Mutating an antibody Fv against the hydrogenase assembly chaperone HypC/HupF

The starting design was an antibody Fv, its heavy-chain and light-chain loops set against strands and loops of the hydrogenase assembly chaperone HypC/HupF from Thermoprotei. All structures and binding effects here were computed, and however plausible they seem, none was measured.

Target: MGVPGRVVKILEEGLALVDFGGIQREVDVSFIPDVKPGDYVVVHAGVAVSRLDPQAAEEALQAWRRLLDEMDRLIEERLSEVESSARS

Starting design: VH: QVQLVESGGGVVQPGRSLRLSCAASGFTIKKILMHWVRQAPGKGLEWVAIINVHGDRKYYADSVKGRFTISRDNSKNTLHLQMNSLRAEDTAIYYCARNRGEDDDDDKPRESEVWGQGTTVTVSS VL: QSVLTQPPSVSEAPRQRVTISCSGSSSSADWGDVNWYQQFPGKAPKLLIYYDNERASGVSDRFSGSKSGTSASLAISGLQSEDEAYYYCAAVDMSQLIYVFGGGTKLTVL

Predicted starting complex, target first:
């Protein structure tokens, strides 16, 4: 399962800066040799493997953002539980 | 004008090693993704490996992982494939290829891949 | 199992249209964009189609690519004897991050 992102700029052939809903990372684009700034891509293990339709990409990025926010909430709940137990 | 020429093929016994070379002329490889692709006699194409422009990211087909190493020497404008622990199923014509891209050297637009004519590797006892 | 399946051969009369299929062993979500290559005997392959449906420079508009769900197709219209060749699809296996060629299809023009 890949993570959607938007290409911000091409750093060199095979390497792009990709925005994942506000977080930018360098992504290997070696397998999609014609990617351009503004293109949306699916990223798996730091490697972009295909382009996405812009409409579908925006929906996927929103869904991904909600998943990350829920994961952060759950992690904070676990840490709070651990801290309470350690005090006892 | 633009050309890739493979060399280093030959006949070897199983378990031995070979090193293939690919010399580029008419362009410099230092900003270009490079590939190796092979084709066994009477069979289809099989991708072997890709290397990024700096040589620090490399990807291999499962059939060659751990045995083959792709590398580049940008100063000599050459691509290499070190093939260790060779097996009969590695018998093939080996092609090097330049990855396609929208931008080429500043002098010329490029959208097509460039392939060499291949070098033959035969692994037999 | 990183396999792209193509029919071993297809044939059709001159001036007709033929399609060559390419399907992965898993859903289309596991495969990247599809490329198509043409290869004549004794020659290196030539890229025809990239990004599923975009023609490479200098390729006749008689060649077209498409992708729907889990399969991709290369179509050749107005068949000519010089189209007789092997045709390969290729794509990235997204789960393994490897590039995979299909088994190839021999096109015979009757």
């Amino acid at each position: 399962m890949g993570v959607p992102g938007r290409v911000v700029k091409i750093l060199e052939e095979g390497l792009a800066l990709v925005d994942f809903g506000g977080i930018q990372r360098e992504v290997d684009v070696s397998f999609i040799p014609d990617v351009k700034p503004g293109d949306y891509v699916v990223v798996h293990a730091g490697v972009a493997v295909s382009r996405l339709d812009p409409q579908a990409a925006e929906e996927a990025l929103q869904a991904w953002r909600r998943l990350l926010d829920e994961m952060d909430r759950l992690i904070e709940e676990r840490l709070s539980e651990v801290e309470s137990s350690a005090r006892s | 004008q633009v050309q890739l020429v493979e060399s280093g093929g030959g006949v070897v016994q199983p378990g031995r090693s070979l090193r293939l070379s690919c010399a580029a002329s008419g362009f410099t490889i230092k900003k270009i993704l490079m590939h190796w692709v092979r084709q066994a006699p009477g069979k289809g194409l099989e991708w072997v490996a890709i290397i990024n422009v700096h040589g620090d990211r490399k990807y291999y087909a499962d059939s060659v992982k751990g045995r083959f190493t792709i590398s580049r020497d940008n100063s000599k404008n050459t691509l290499h494939l070190q093939m260790n622990s060779l097996r009969a199923e590695d018998t093939a014509i080996y092609y090097c290829a330049r990855n396609r891209g929208e931008d080429d050297d500043d002098d010329k637009p490029r959208e097509s891949e460039v392939w060499g004519q291949g070098t033959t590797v035969t692994v037999s006892s | 199992q990183s396999v792209l399946t193509q029919p071993p051969s297809v044939s059709e009369a001159p001036r007709q249209r033929v399609t060559i299929s390419c399907s992965g062993s898993s859903s289309s979500a596991d495969w990247g964009d599809v490329n198509w290559y043409q290869q004549f005997p004794g020659k290196a392959p030539k890229l025809l189609i990239y990004y599923d449906n975009e023609r490479a420079s200098g390729v006749s508009d008689r060649f077209s690519g498409s992708k729907s769900g889990t399969s991709a197709s290369l179509a050749i219209s107005g068949l000519q004897s010089e189209d007789e060749a092997y045709y390969y699809c290729a794509a990235v296996d997204m789960s393994q991050l490897i590039y995979v060629f299909g088994g190839g299809t021999k096109l015979t023009v009757l």

Residues are numbered sequentially along each chain, not by an antibody scheme. Heavy-chain CDR-H1 and CDR-H2 lay against target E12 to G14 and D28 to F31, while CDR-H3 reached target P33, D34 and K36. Light-chain CDR-L1 and CDR-L2 met target I32, D34, V35, S50 and R51, and CDR-L3 covered the hydrophobic target residues F31, V47 and V49. Each step was made on the current lead, initially this design, and compared with it.

The first step was light-chain D33->N in CDR-L1, where the aspartate had rested on target S50 and hydrogen-bonded to the target's R51 backbone. Predicted binding was greatly improved, and this became the current lead. The asparagine kept those contacts and added a hydrogen bond to S50, while light-chain Y51 gained one to target D34. An amide can donate hydrogen bonds as well as accept them, and shedding a negative charge may also have suited this acidic target.

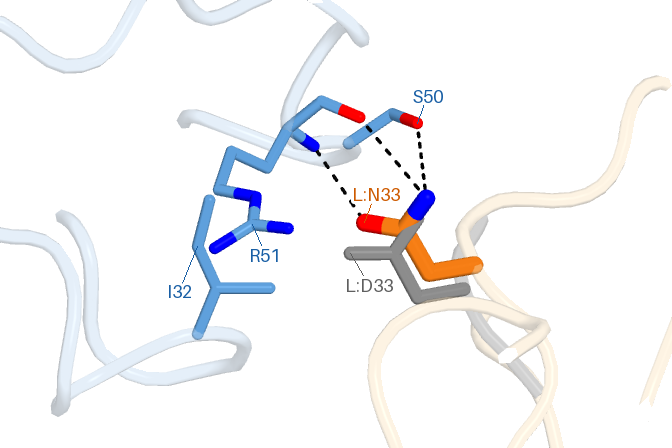
Light-chain D33->N beside target I32, S50 and R51, with the old side chain gray, the new one orange and target residues blue. Throughout, dashed lines are the polar contacts of just the one model drawn; a bond that most other predictions lack is treated as absent in the text.

Heavy-chain R100->I replaced a CDR-H3 arginine that had formed a salt bridge with target D34. Computed binding went down. Isoleucine still touched D34 but could not pair with its charge, the likely cost, and heavy-chain L33 and N99 lost contact with target P33.

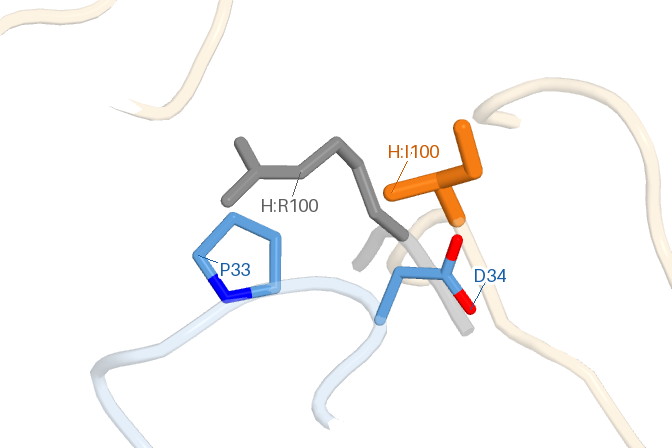
Heavy-chain R100->I with target P33 and D34.

Next came heavy-chain R100->Y + light-chain V92->I, changing the same arginine and a CDR-L3 valine that had lain against target F31 and V49. The pair ranked lower. Isoleucine preserved the valine's contacts, whereas tyrosine touched D34 without a salt bridge. The missing charge was again the simplest explanation, though the two mutations were not separated.

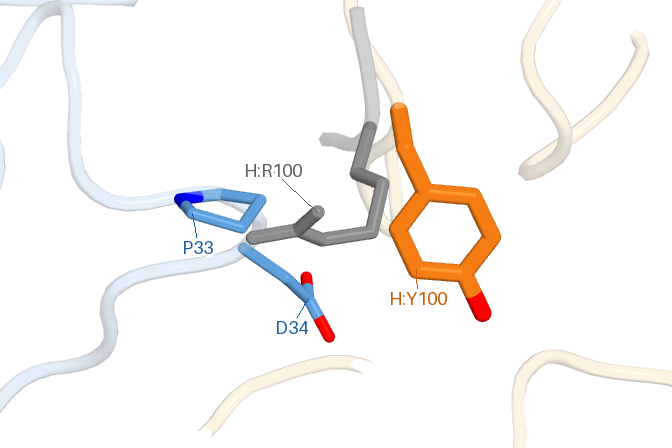
Heavy-chain R100->Y with target P33 and D34.

In CDR-H2, heavy-chain V53->I + R57->I altered a valine touching target E12 and an arginine salt-bridged to target D28. The step was computed to be strongly unfavorable. The variant could not be placed on the target with confidence, so its contacts were unknown. Losing the charge pair was a plausible cause, but crowding at position 53 could not be excluded.

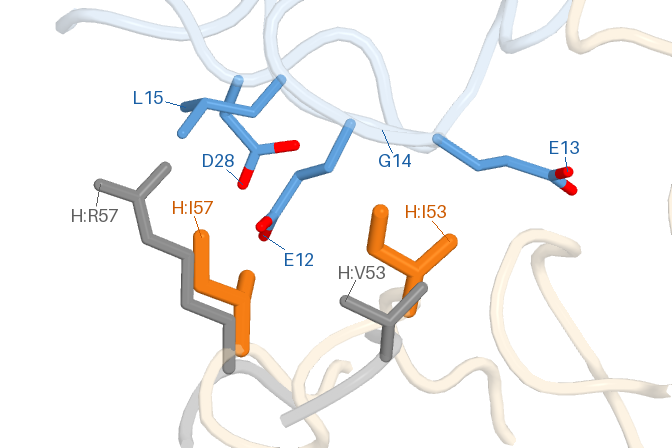
Heavy-chain V53->I + R57->I laid onto the earlier design's pose, near target E12 to L15 and D28.

Light-chain Y51->H changed a CDR-L2 tyrosine that had contacted target I32, D34 and R51, with hydrogen bonds to D34 and the V35 backbone. Predicted binding was reduced. Histidine bonded instead to target R51 and the P33 backbone, and no longer reached D34 or V35. The smaller, more polar ring probably filled this site less well.

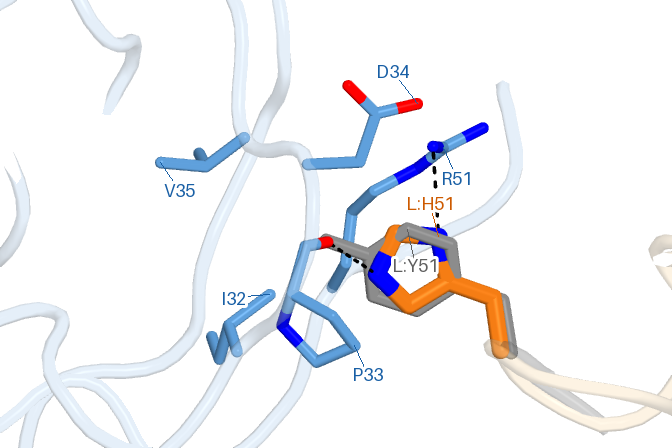
Light-chain Y51->H among target I32, P33, D34, V35 and R51.

Light-chain N53->Y + I98->S involved CDR-L2 and CDR-L3 residues with no persistent target contact. The variant was predicted to bind more tightly, and both mutations entered the current lead. The tyrosine hydrogen-bonded to target R51, and the serine grazed target F31. Heavy-chain W47 also settled against F31, and light-chain L97 against target H44. Either the tyrosine's reach or better packing around the smaller serine could have been responsible.

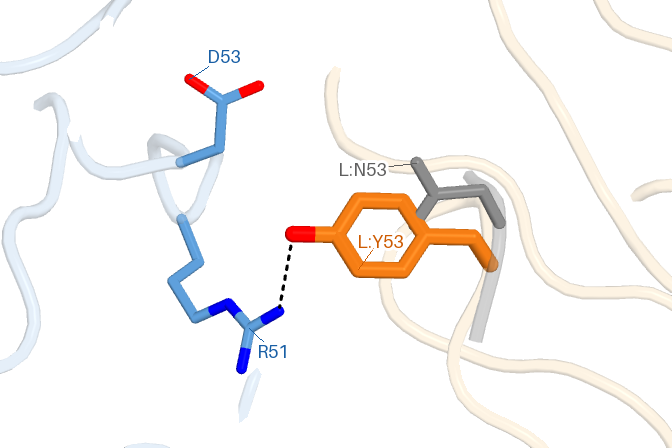
Light-chain N53->Y with target R51 and D53.

Heavy-chain L33->A shortened a CDR-H1 leucine that had covered target E13, G14, S30 and P33 and made a backbone hydrogen bond to E13. This design ranked lower. Alanine retained only S30, and heavy-chain Y59 came away from target D28. New hydrogen bonds formed elsewhere, but apparently did not replace the leucine's packing between target loops.

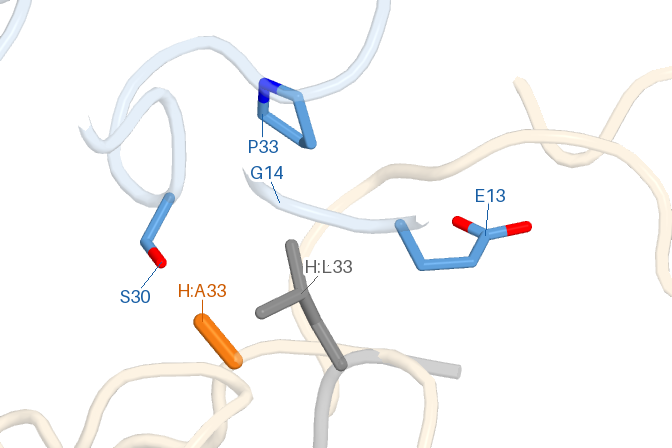
Heavy-chain L33->A with target E13, G14, S30 and P33.

The following step was heavy-chain Y59->M + light-chain Y53->W. The CDR-H2 tyrosine had hydrogen-bonded to target D28 and lain against D28, F31 and V47; the light-chain tyrosine had bonded to target R51. Computed binding went down sharply. Methionine kept only F31, and tryptophan merely brushed target D53. Both hydroxyl groups were gone along with their bonds, a likely cost that could not be apportioned between them.

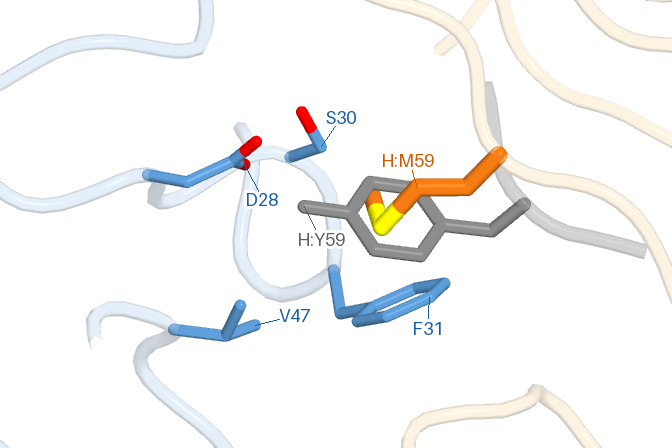
Heavy-chain Y59->M with target D28, S30, F31 and V47.

Heavy-chain S112->G removed a CDR-H3 side chain that had no regular contact with the target. Predicted binding was unchanged, and the current lead stood. Glycine made no contact either, as expected of a position away from the interface.

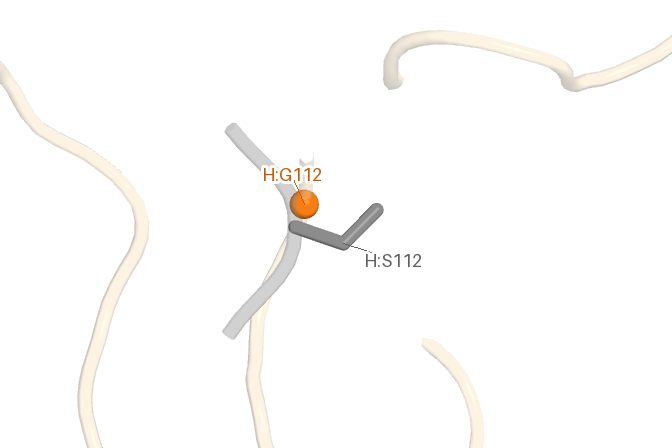
Heavy-chain S112->G, with no target residue close enough to draw.

Heavy-chain N99->E + light-chain Y51->F changed a CDR-H3 asparagine resting on target P33 and the tyrosine then bonded to the target's I32 and V35 backbones. The variant ranked about level and was not kept. Glutamate still touched P33, and phenylalanine lay against target I32, D34, V35 and R51 without hydrogen bonds. Set beside the histidine result, this suggested that the large hydrophobic ring mattered more than its hydroxyl, although the paired mutation could have masked a loss.

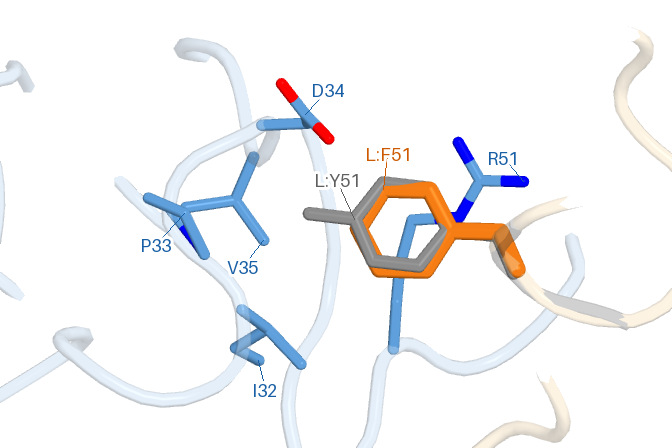
Light-chain Y51->F among target I32, P33, D34, V35 and R51.

Light-chain D30->E lengthened a CDR-L1 aspartate that had only skimmed target M1. Computed binding held steady, so the mutation was dropped. Glutamate skimmed M1 too, and the same charge at the rim probably offered nothing new.

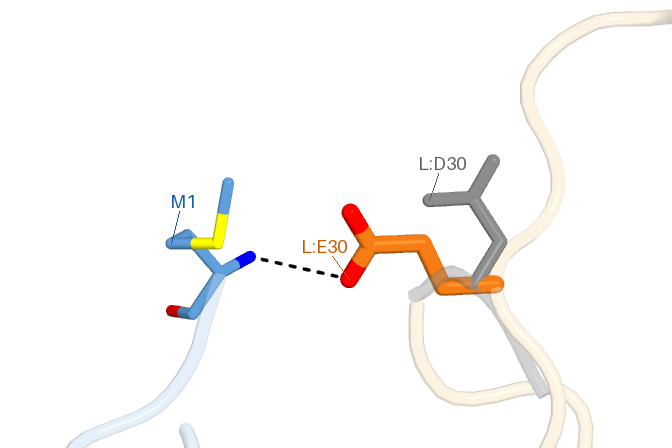
Light-chain D30->E near target M1.

Heavy-chain I29->F + heavy-chain S112->G + light-chain D93->E changed residues in CDR-H1, CDR-H3 and CDR-L3, none in sustained contact with the target. Predicted binding was improved, and all three passed into the current lead. The new residues also stayed clear of the target. Heavy-chain N99 gained a hydrogen bond to the target's S30 backbone and light-chain M94 reached target H44, while heavy-chain L33 and light-chain N33 lost their hydrogen bonds to target E13 and S50, respectively. These exchanges did not clearly explain the gain; altered loop support was one possibility. S112->G had been neutral alone, which pointed to the other mutations or the combination.

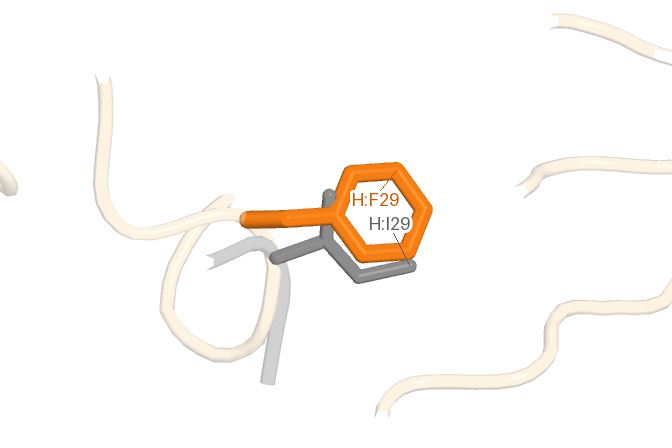
Heavy-chain I29->F, with no target residue near enough to show.

Heavy-chain R57->S + Y59->T replaced both CDR-H2 partners of target D28, the tyrosine having also covered target F31 and V47. The variant was predicted to bind more weakly. Neither new residue held a contact, presumably because these short side chains fell short of the target, and a new contact between light-chain Y99 and F31 did not make up the difference.

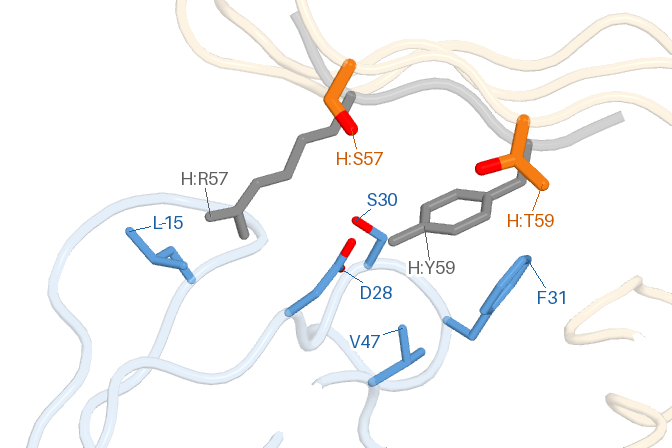
Heavy-chain R57->S + Y59->T with target L15, D28, S30, F31 and V47.

Heavy-chain L33->A + R57->N changed the leucine lying on target E13, G14 and S30 and the arginine paired with target D28. The combination was computed to be unfavorable. Alanine touched target S30 and F31, asparagine offered D28 only a neutral hydrogen bond, and heavy-chain H54 lost target E12. Since L33->A had already ranked lower alone, the asparagine's share remained uncertain.

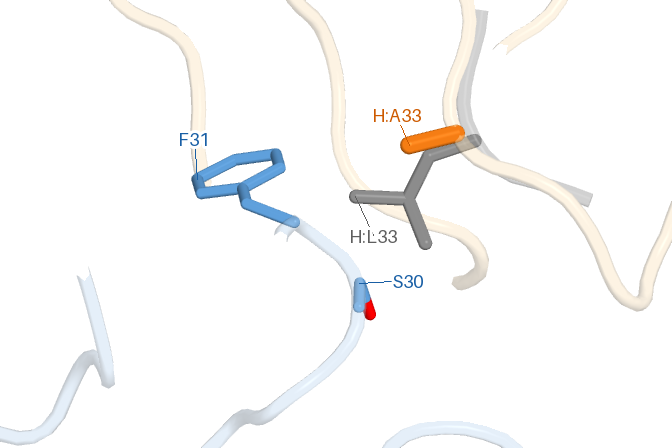
Heavy-chain L33->A with target S30 and F31, the old binder laid onto the new pose.

Heavy-chain H54->R replaced a CDR-H2 histidine that had touched and hydrogen-bonded to target E12. Predicted binding was essentially unchanged, and the histidine stayed. Arginine formed a salt bridge with E12, but apparently this was worth no more than the ring's packing and hydrogen bond together.

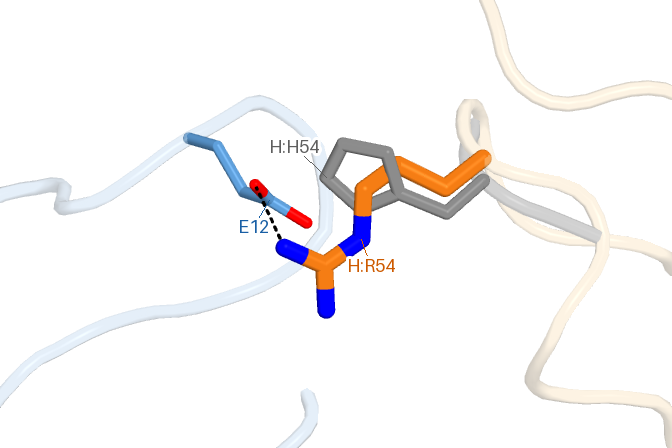
Heavy-chain H54->R with target E12.

Light-chain D30->I + V92->F changed the aspartate at the edge of target M1 and the valine on target F31 and V49. The pair ranked about the same and was not adopted. Isoleucine packed against M1 and phenylalanine additionally reached target V47, but heavy-chain Y59 lost V47 and light-chain Y51 lost packing on target I32 and D34. The added bulk seemed to redistribute contact with no net benefit.

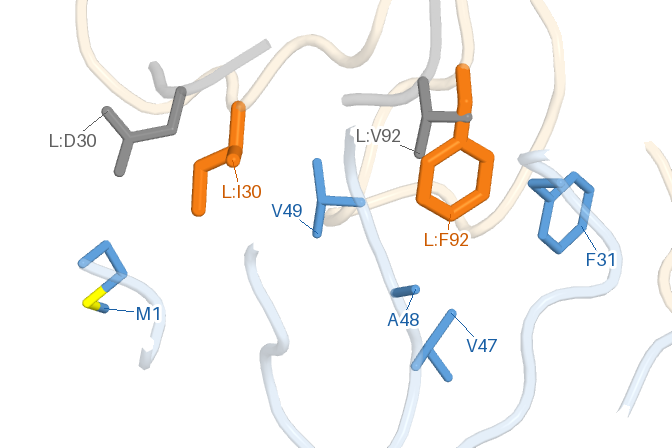
Light-chain D30->I + V92->F with target M1, F31, V47, A48 and V49.

Heavy-chain R57->S was then tested alone, replacing the arginine salt-bridged to target D28. Computed binding went down. Serine hydrogen-bonded to D28, and other contacts held. With the mutation isolated, the likely lesson was that a neutral hydrogen bond could not substitute for the charge pair, in keeping with every earlier replacement of this arginine.

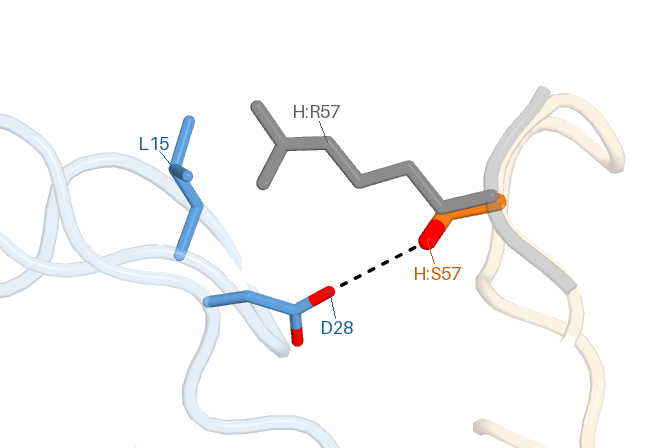
Heavy-chain R57->S with target L15 and D28.

Heavy-chain I50->V + heavy-chain N99->E + light-chain Y50->N altered a CDR-H2 isoleucine on target S30 and F31, the asparagine touching target P33 and bonded to the S30 backbone, and a framework tyrosine grazing target D34. Predicted binding was greatly reduced. Valine kept only F31, glutamate kept only P33, and the new asparagine bonded to D34, while light-chain Y51 lost its bond to the target's V35 backbone. Loosening around S30 may have contributed. N99->E had been tolerated in an earlier pair, though on a lead lacking that S30 bond, so no single mutation could be blamed.

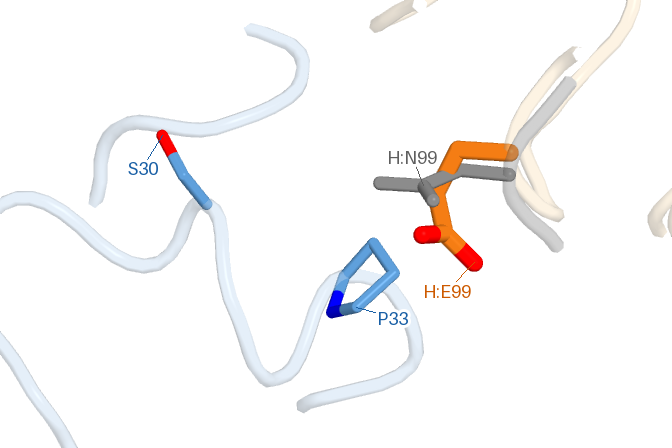
Heavy-chain N99->E with target S30 and P33.

The best design overall carried heavy-chain I29->F + S112->G and light-chain D33->N + N53->Y + D93->E + I98->S. It ranked far higher than the start and had a confidently predicted interface, although the bond from light-chain Y53 to target R51 was not among its final contacts.

Final design: VH: QVQLVESGGGVVQPGRSLRLSCAASGFTFKKILMHWVRQAPGKGLEWVAIINVHGDRKYYADSVKGRFTISRDNSKNTLHLQMNSLRAEDTAIYYCARNRGEDDDDDKPREGEVWGQGTTVTVSS VL: QSVLTQPPSVSEAPRQRVTISCSGSSSSADWGNVNWYQQFPGKAPKLLIYYDYERASGVSDRFSGSKSGTSASLAISGLQSEDEAYYYCAAVEMSQLSYVFGGGTKLTVL

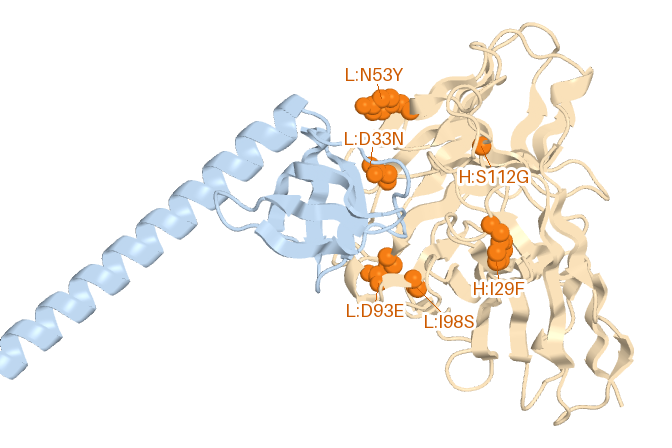
The final complex, target pale blue and binder pale orange, with side chains that differ from the start as orange spheres.

The predictions favored positive charges opposite the target's aspartates: heavy-chain R57 for D28 and heavy-chain R100 for D34. Opposite target E12, histidine or arginine served at heavy-chain 54. Beside target S50 and R51 they strongly preferred neutral asparagine to aspartate at light-chain 33, the only gain traced to a single mutation.

They also favored substantial side chains for packing: leucine at heavy-chain 33 against target E13, G14 and S30, and a large aromatic ring at light-chain 51 against target I32, D34 and R51. Tyrosine at heavy-chain 59, bridging target D28 and F31, appeared worth keeping, though it was only replaced in pairs. Heavy-chain W47 and I50 and light-chain V92, M94 and L97 supplied hydrophobic cover for target F31, V47 and V49, where extra bulk brought no predicted gain. The changes to avoid, on these predictions, were neutralizing either key arginine, shrinking the packing residues, and stripping away contacts around target D28 and S30.